# Designing a minibinder against translation initiation factor IF-3

The target is translation initiation factor IF-3 from an unclassified Elusimicrobiota bacterium, possibly just one domain of it.

Target sequence: MIFLWEVVYISKNFVRINDKIRAASVRLISEDGLQLGIKTIHEALSLARAAGLDLIEVAPAANPPVCKIIDYKKYRYIQQKKSKTSVKTGVMKEIKFRPKIGEHDLEVKKKHILEFLEKKHRVKILVQFFGREREHMDLGAGILNRLLEDVKEYGTPDSPPRRMGNSITVILTSKK

Starting binder: SAFLDRMLELYLAEFRRTGDENVLGQYIDVVTAYAPDDVELRKRMNLKAIDRYVDAQPERAAQ

Predicted structure:
Amino acid sequence: MIFLWEVVYISKNFVRINDKIRAASVRLISEDGLQLGIKTIHEALSLARAAGLDLIEVAPAANPPVCKIIDYKKYRYIQQKKSKTSVKTGVMKEIKFRPKIGEHDLEVKKKHILEFLEKKHRVKILVQFFGREREHMDLGAGILNRLLEDVKEYGTPDSPPRRMGNSITVILTSKK
Amino acid sequence: SAFLDRMLELYLAEFRRTGDENVLGQYIDVVTAYAPDDVELRKRMNLKAIDRYVDAQPERAAQ
């Protein structure tokens, strides 16, 4: 991991279930996908319990939250199986460097870019300028172009590198 | 249904753009309005939408 926060995977496993759901009312979806409508949390829990199942909050930030009736053990098994049998794809990884990066540090970051691309992540490369470094845009662009050439067998830019304020950015997508 | 599949892609694109979790419920209402007499289609499309929505949720980065 290059930096703790740069390579941390975002987990989707913080699903509230049953009595952990705090909303007063929810949009309720049955196990087989039927919309049962807006229910109080008490009604929703009662319906899940009557079916011998659980209540899972699938869209907690919705208003009202969307909840689904499902067997939680089955849901967990399916989500665990997805994690074990496939590499997460589409996750954006961000690699930052300065225009005056040393050669050794550049090689370390290049190795990490290659690792992310092999795992089918998207990689945002960010050349960050501070203070007088903004006068060295050509140096930053040169290093970025060198990186893009070095990794071209593994990843392709989504668009040409572009300036965004005090930085130059490009996003790479894995070629395979 | 081609219409419901197209609508699903539009709602998912909006979700990816804005992070607005209300798009899931909105799509489910579209399914209800489009196919009031086809219970099996509604069930199938709602399950598809929920699965696609869960897979599309952004991953939180630690700050």

All structures and outcomes here are computed predictions, and none has been tested experimentally.

## Trial 1: Position 28

Problem: Binder Ile28, in helix 2, rests against target Ile29 and Gln35. What happens with tyrosine in place of Ile28?

Solution: Predicted binding is greatly reduced. Tyrosine lies against target Arg27 and Ile29, and binder Asp29 loses its hydrogen bond to target Gln35. The ring may be too bulky for this spot.

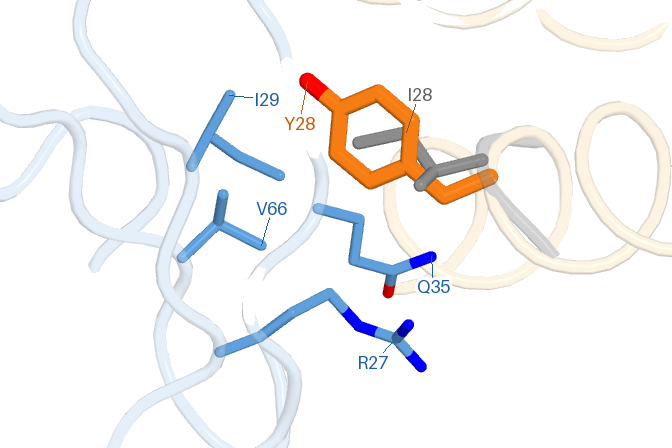
Tyrosine in place of Ile28 near target Arg27, Ile29 and Gln35, with the old side chain gray, the new one orange and target residues blue. Only one of the repeated predictions is pictured each time, with dashes for its possible hydrogen bonds; only those that persist from model to model count as bonds in the text.

## Trial 2: Positions 24 and 62

Problem: Binder Leu24 packs against target Val66, while binder Ala62 has no lasting contact. How does the design fare with glutamate in place of Leu24 and leucine in place of Ala62?

Solution: It is a far poorer predicted binder, and cannot be placed reliably on the target. Burying a charge against valine is a plausible cause, though the edits are not separated.

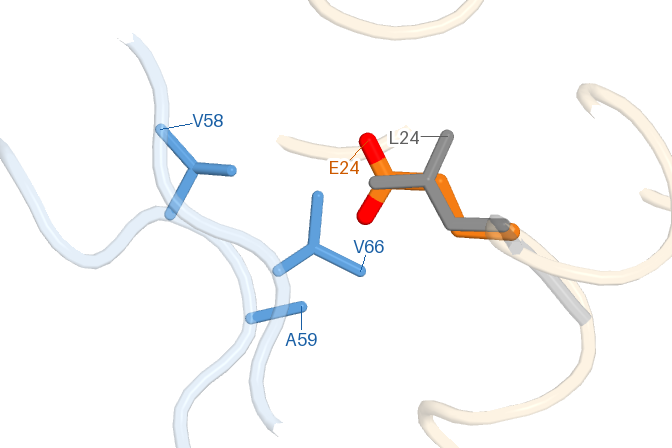
Glutamate in place of Leu24, overlaid on the earlier pose near target Val58, Ala59 and Val66.

## Trial 3: Position 32

Problem: Binder Thr32 hydrogen-bonds to target Gln35. What follows from serine in place of Thr32?

Solution: Predicted binding is essentially unchanged, so the starting design remains the incumbent. The binder shifts, but serine keeps the bond, suggesting that threonine's methyl group adds little.

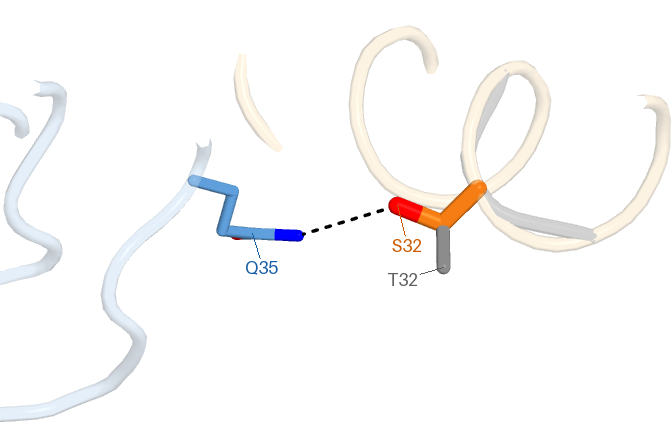
Serine in place of Thr32, with target Gln35.

## Trial 4: Position 25

Problem: Binder Gly25 only grazes target Arg27 and Val66. What does tryptophan in place of Gly25 do?

Solution: The variant is a poorer predicted binder. Tryptophan packs against both residues and binder Asn22 reaches target Ala62, but binder Asp29 again loses its bond to target Gln35. The added bulk probably costs more in fit than it gains in contact.

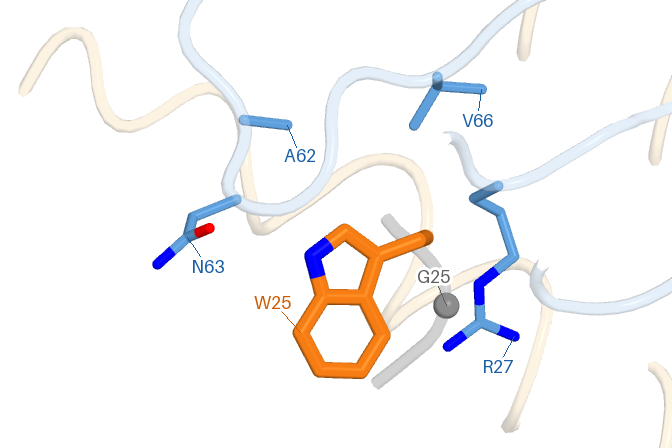
Tryptophan in place of Gly25, with target Arg27, Ala62, Asn63 and Val66.

## Trial 5: Positions 21 and 42

Problem: Binder Glu21 lies against target Ala59, Ala61 and Ala62 and hydrogen-bonds to the Ala61 backbone. Binder Arg42 brushes target Gly33 and Leu34. What comes of tyrosine in place of Glu21 and lysine in place of Arg42?

Solution: Predicted binding falls steeply. Tyrosine packs only against target Ala61, and lysine skims target Gly33. The binder moves, and its Ile50 leaves target Lys68. Losing the backbone bond is a likely cause, but neither edit is tested alone.

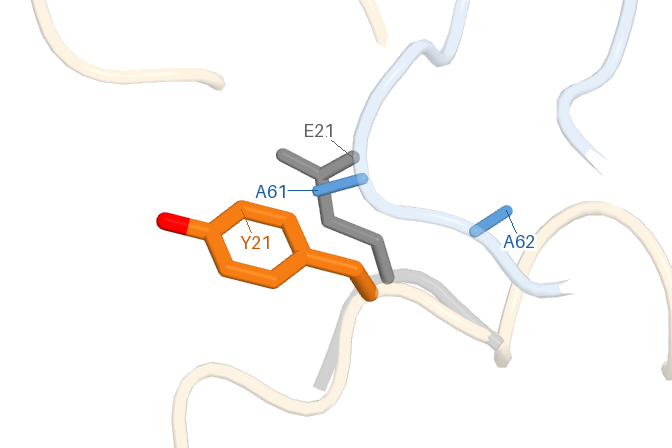
Tyrosine in place of Glu21, with target Ala61 and Ala62.

## Trial 6: Position 60

Problem: Binder Arg60, late in helix 3, leans on target Phe14. How does phenylalanine in place of Arg60 compare?

Solution: Predicted binding stays about level, and the incumbent stands. The binder repositions and the ring meets target Tyr9, apparently trading one contact for another of similar worth.

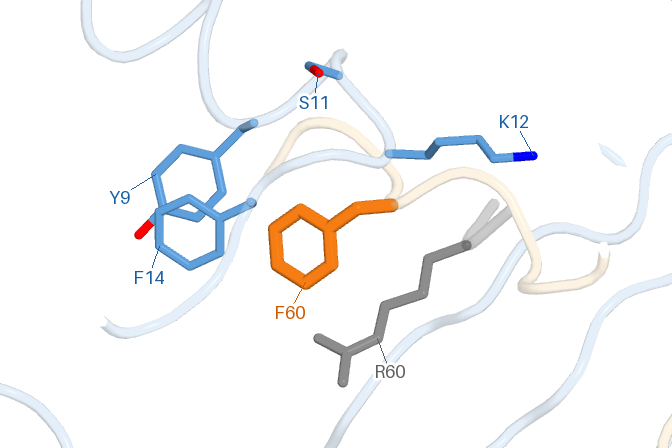
Phenylalanine in place of Arg60, with target Tyr9 and Phe14.

## Trial 7: Position 32

Problem: Binder Thr32 bonds to target Gln35 through its hydroxyl. What about aspartate in place of Thr32?

Solution: Predicted binding is improved, and this design becomes the incumbent. The pose adjusts, with aspartate still hydrogen-bonded to target Gln35. A charged carboxylate may accept that bond more strongly than the neutral hydroxyl of threonine or serine.

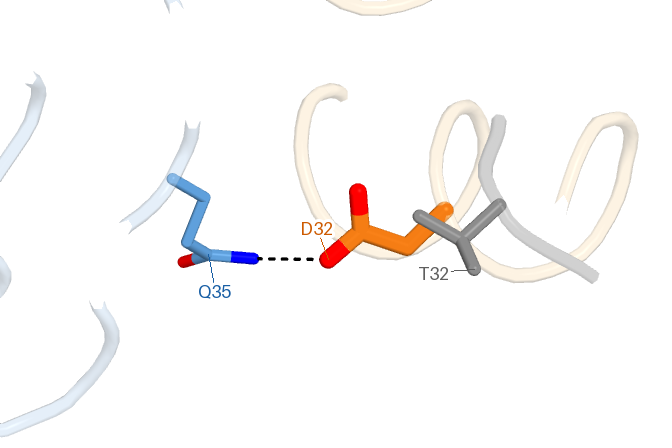
Aspartate in place of Thr32, with target Gln35.

## Trial 8: Position 58

Problem: Binder Pro58 makes only glancing contact with target Lys12. What is the effect of arginine in place of Pro58?

Solution: This is a better predicted binder and the new incumbent, carrying Asp32 and Arg58. Arginine hydrogen-bonds to target Gln79 as the binder shifts, while binder Asp55 gives up a backbone bond to target Lys12. Arginine's reach may explain the gain, and removing proline may also ease helix 3.

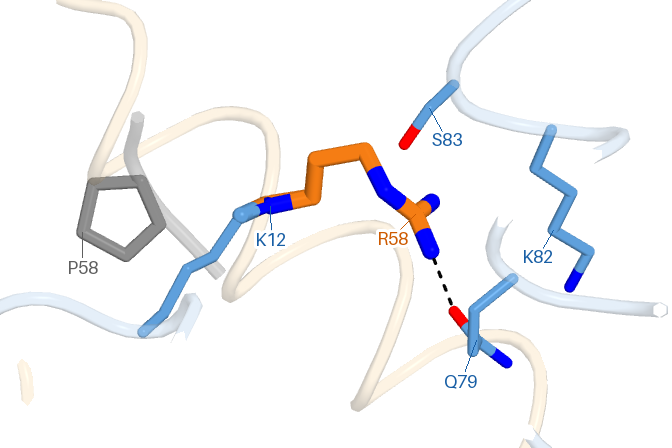
Arginine in place of Pro58, with target Lys12, Gln79, Lys82 and Ser83.

## Trial 9: Position 22

Problem: Binder Asn22 hydrogen-bonds to the backbone of target Asn63. What happens with phenylalanine in place of Asn22?

Solution: The result is a much poorer predicted binder. The ring packs against target Asn63 but cannot supply the bond. In the shifted pose, binder Ile50 gains target Val58 and binder Glu21 loses target Ala62. This loop seems to need a polar partner.

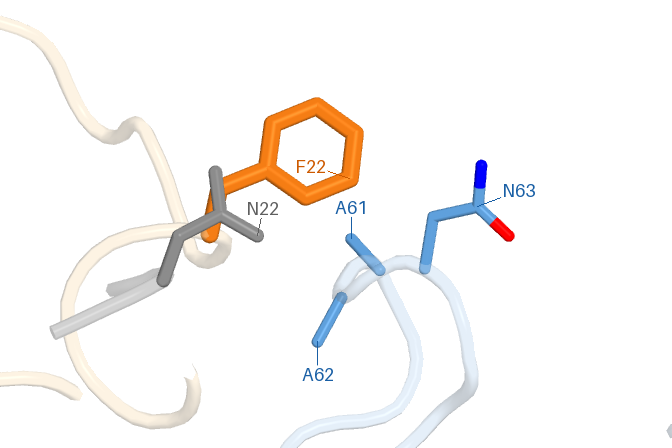
Phenylalanine in place of Asn22, with target Ala61, Ala62 and Asn63.

## Trial 10: Position 24

Problem: Binder Leu24 sits against target Val66. What does tryptophan in place of Leu24 bring?

Solution: Predicted binding is sharply reduced. Tryptophan finds no stable contact with the target. Taken with the glutamate variant, this suggests the site needs both nonpolar character and modest size.

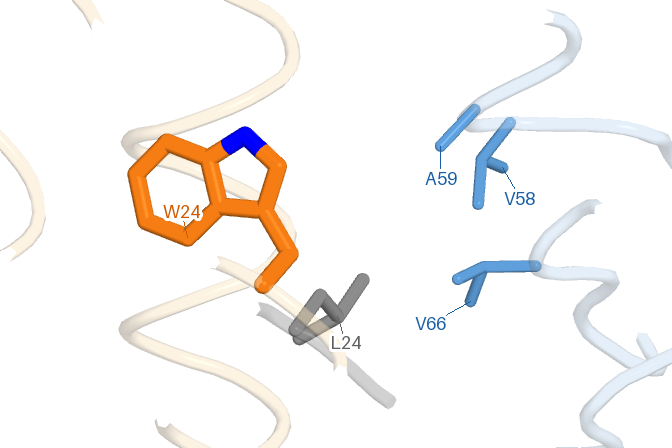
Tryptophan in place of Leu24, with target Val58, Ala59 and Val66.

## Trial 11: Position 63

Problem: Gln63, the binder's terminal residue, has no consistent target contact. What follows from glutamate in place of Gln63?

Solution: Predicted binding hardly moves, and the incumbent stays. Glutamate just brushes target Lys152, probably too loosely for the opposite charges to matter.

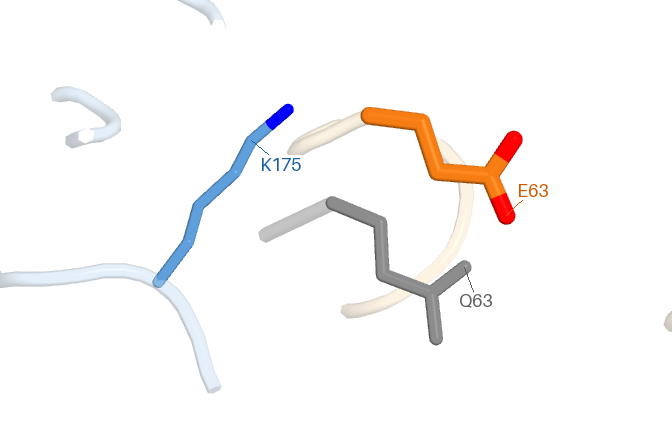
Glutamate in place of Gln63, with target Lys175.

## Trial 12: Position 39

Problem: Binder Val39 lightly touches target Leu34. How does leucine in place of Val39 fare?

Solution: Predicted binding is about the same, so the edit is dropped. Leucine does pack against target Leu34, and the contacts do not explain why this brings no gain.

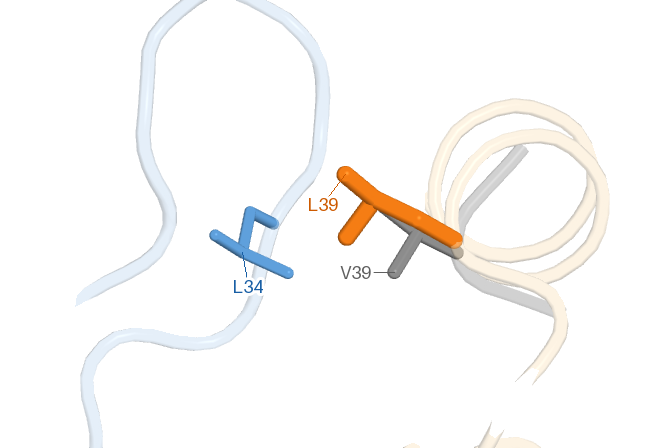
Leucine in place of Val39, with target Leu34.

## Trial 13: Position 57

Problem: Binder Gln57 hydrogen-bonds to the backbone of target Val58. What comes of methionine in place of Gln57?

Solution: The incumbent holds, with predicted binding effectively unchanged. Methionine merely grazes target Val58 and Pro60, so the lost bond appears dispensable.

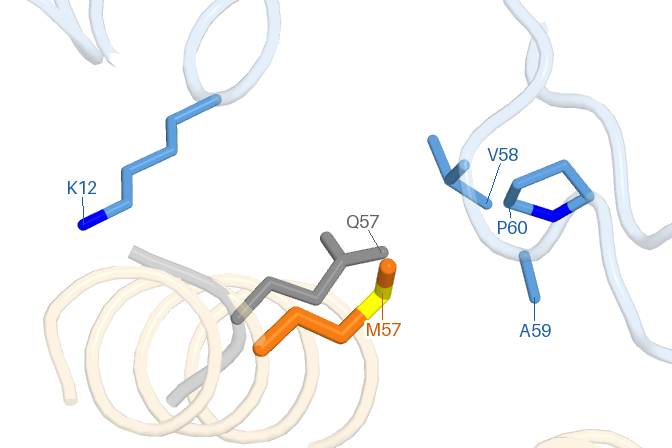
Methionine in place of Gln57, with target Val58 and Pro60.

## Trial 14: Positions 53 and 58

Problem: Binder Tyr53 packs against target Ala59, and binder Arg58 bonds to target Gln79. What happens with phenylalanine in place of both Tyr53 and Arg58?

Solution: Predicted binding is roughly unchanged, and neither edit is kept. Binder Phe53 still covers target Ala59, while binder Phe58 only skims target Arg162. Either the Gln79 bond matters little, and the gain in trial 8 owes more to removing proline, or the two edits offset each other.

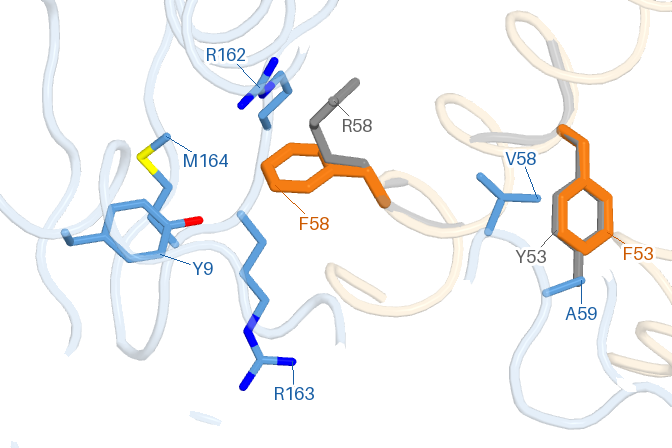
Phenylalanine in place of Tyr53 and Arg58, with target Val58, Ala59 and Arg162.

## Trial 15: Positions 53 and 57

Problem: Binder Tyr53 rests on target Ala59, and binder Gln57 bonds to the target Val58 backbone. What about phenylalanine in place of Tyr53 with arginine in place of Gln57?

Solution: Predicted binding is improved, and both edits join the incumbent. Phenylalanine stays on target Ala59, and arginine lies against target Pro60. Binder Ile50 and Val54 now pack against target Val58, and binder Asn22 against target Ala62. Closer seating along this stretch probably helps, though neither edit can be credited alone.

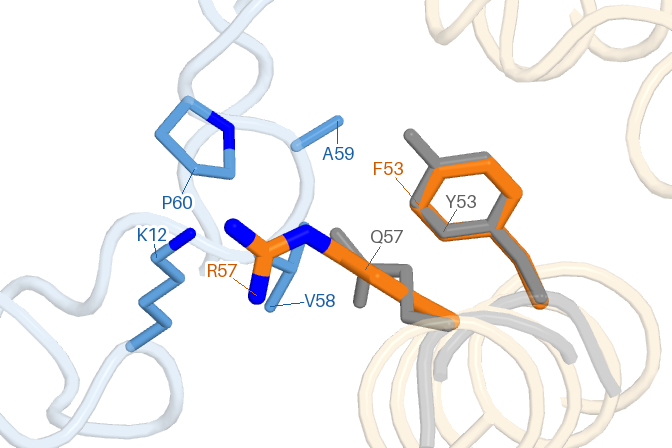
Phenylalanine in place of Tyr53 and arginine in place of Gln57, with target Val58, Ala59 and Pro60.

## Trial 16: Positions 21 and 43

Problem: Binder Glu21 holds the target loop through the Ala61 backbone. Binder Lys43 lies along target Asp32, Gly33 and Leu34, forming a salt bridge with that aspartate. What results from isoleucine in place of Glu21 and leucine in place of Lys43?

Solution: The variant is a far poorer predicted binder, with no dependable pose. Neither nonpolar side chain can make its predecessor's polar bond, which likely explains the loss, though each edit's share is unknown.

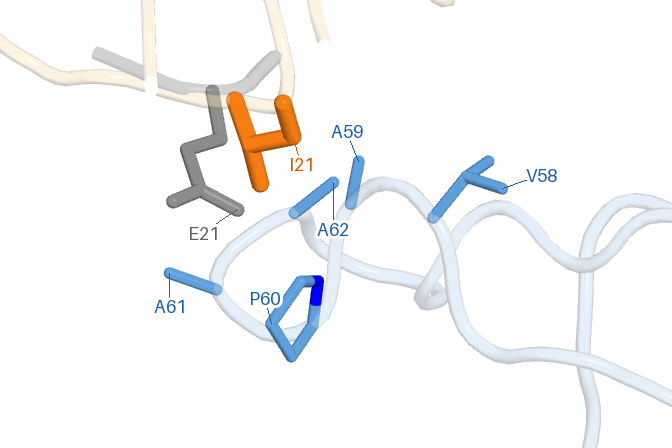
Isoleucine in place of Glu21, overlaid on the earlier pose near target Ala59, Ala61 and Ala62.

## What this target wants

The best design comes from trial 15 and carries Asp32, Phe53, Arg57 and Arg58. It is a far better predicted binder than the starting design, with a confidently modelled interface.

Final binder: SAFLDRMLELYLAEFRRTGDENVLGQYIDVVDAYAPDDVELRKRMNLKAIDRFVDARRERAAQ

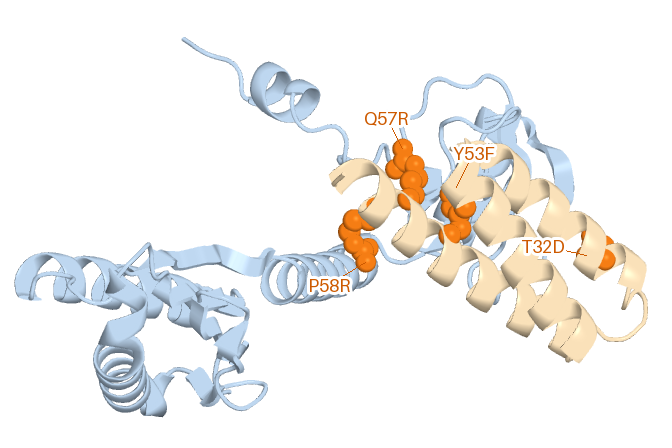
The final complex, with the target pale blue, the binder pale orange and the side chains that differ from the start as orange spheres.

On binder helix 2, the predictions favor medium-sized aliphatic side chains, Leu24 against target Val66 and Ile28 against target Ile29, with little bulk at position 25. Polar residues flank them: binder Glu21 and Asn22 bond to the target backbone at Ala61 and Asn63, binder Asp29 pairs with target Arg27, and binder Asp29 and Asp32 bond to target Gln35.

On helix 3, the favored design sets Lys43, Asn46 and Leu47 against the target's Asp32–Leu34 loop, and Asp51 and Asp55 against target Lys82, though none is tested alone. Nonpolar Ile50, Phe53 and Val54, with the long chain of Arg57, cover target Val58 to Pro60. Arginine is preferred to proline at binder position 58, while the edits at 39, 60 and 63 make little difference.

The predictions argue against large aromatic side chains at binder positions 22, 24, 25 and 28. Less certainly, because the edits come in pairs, they also disfavor a negative charge at 24 and giving up the polar bonds of Glu21 and Lys43.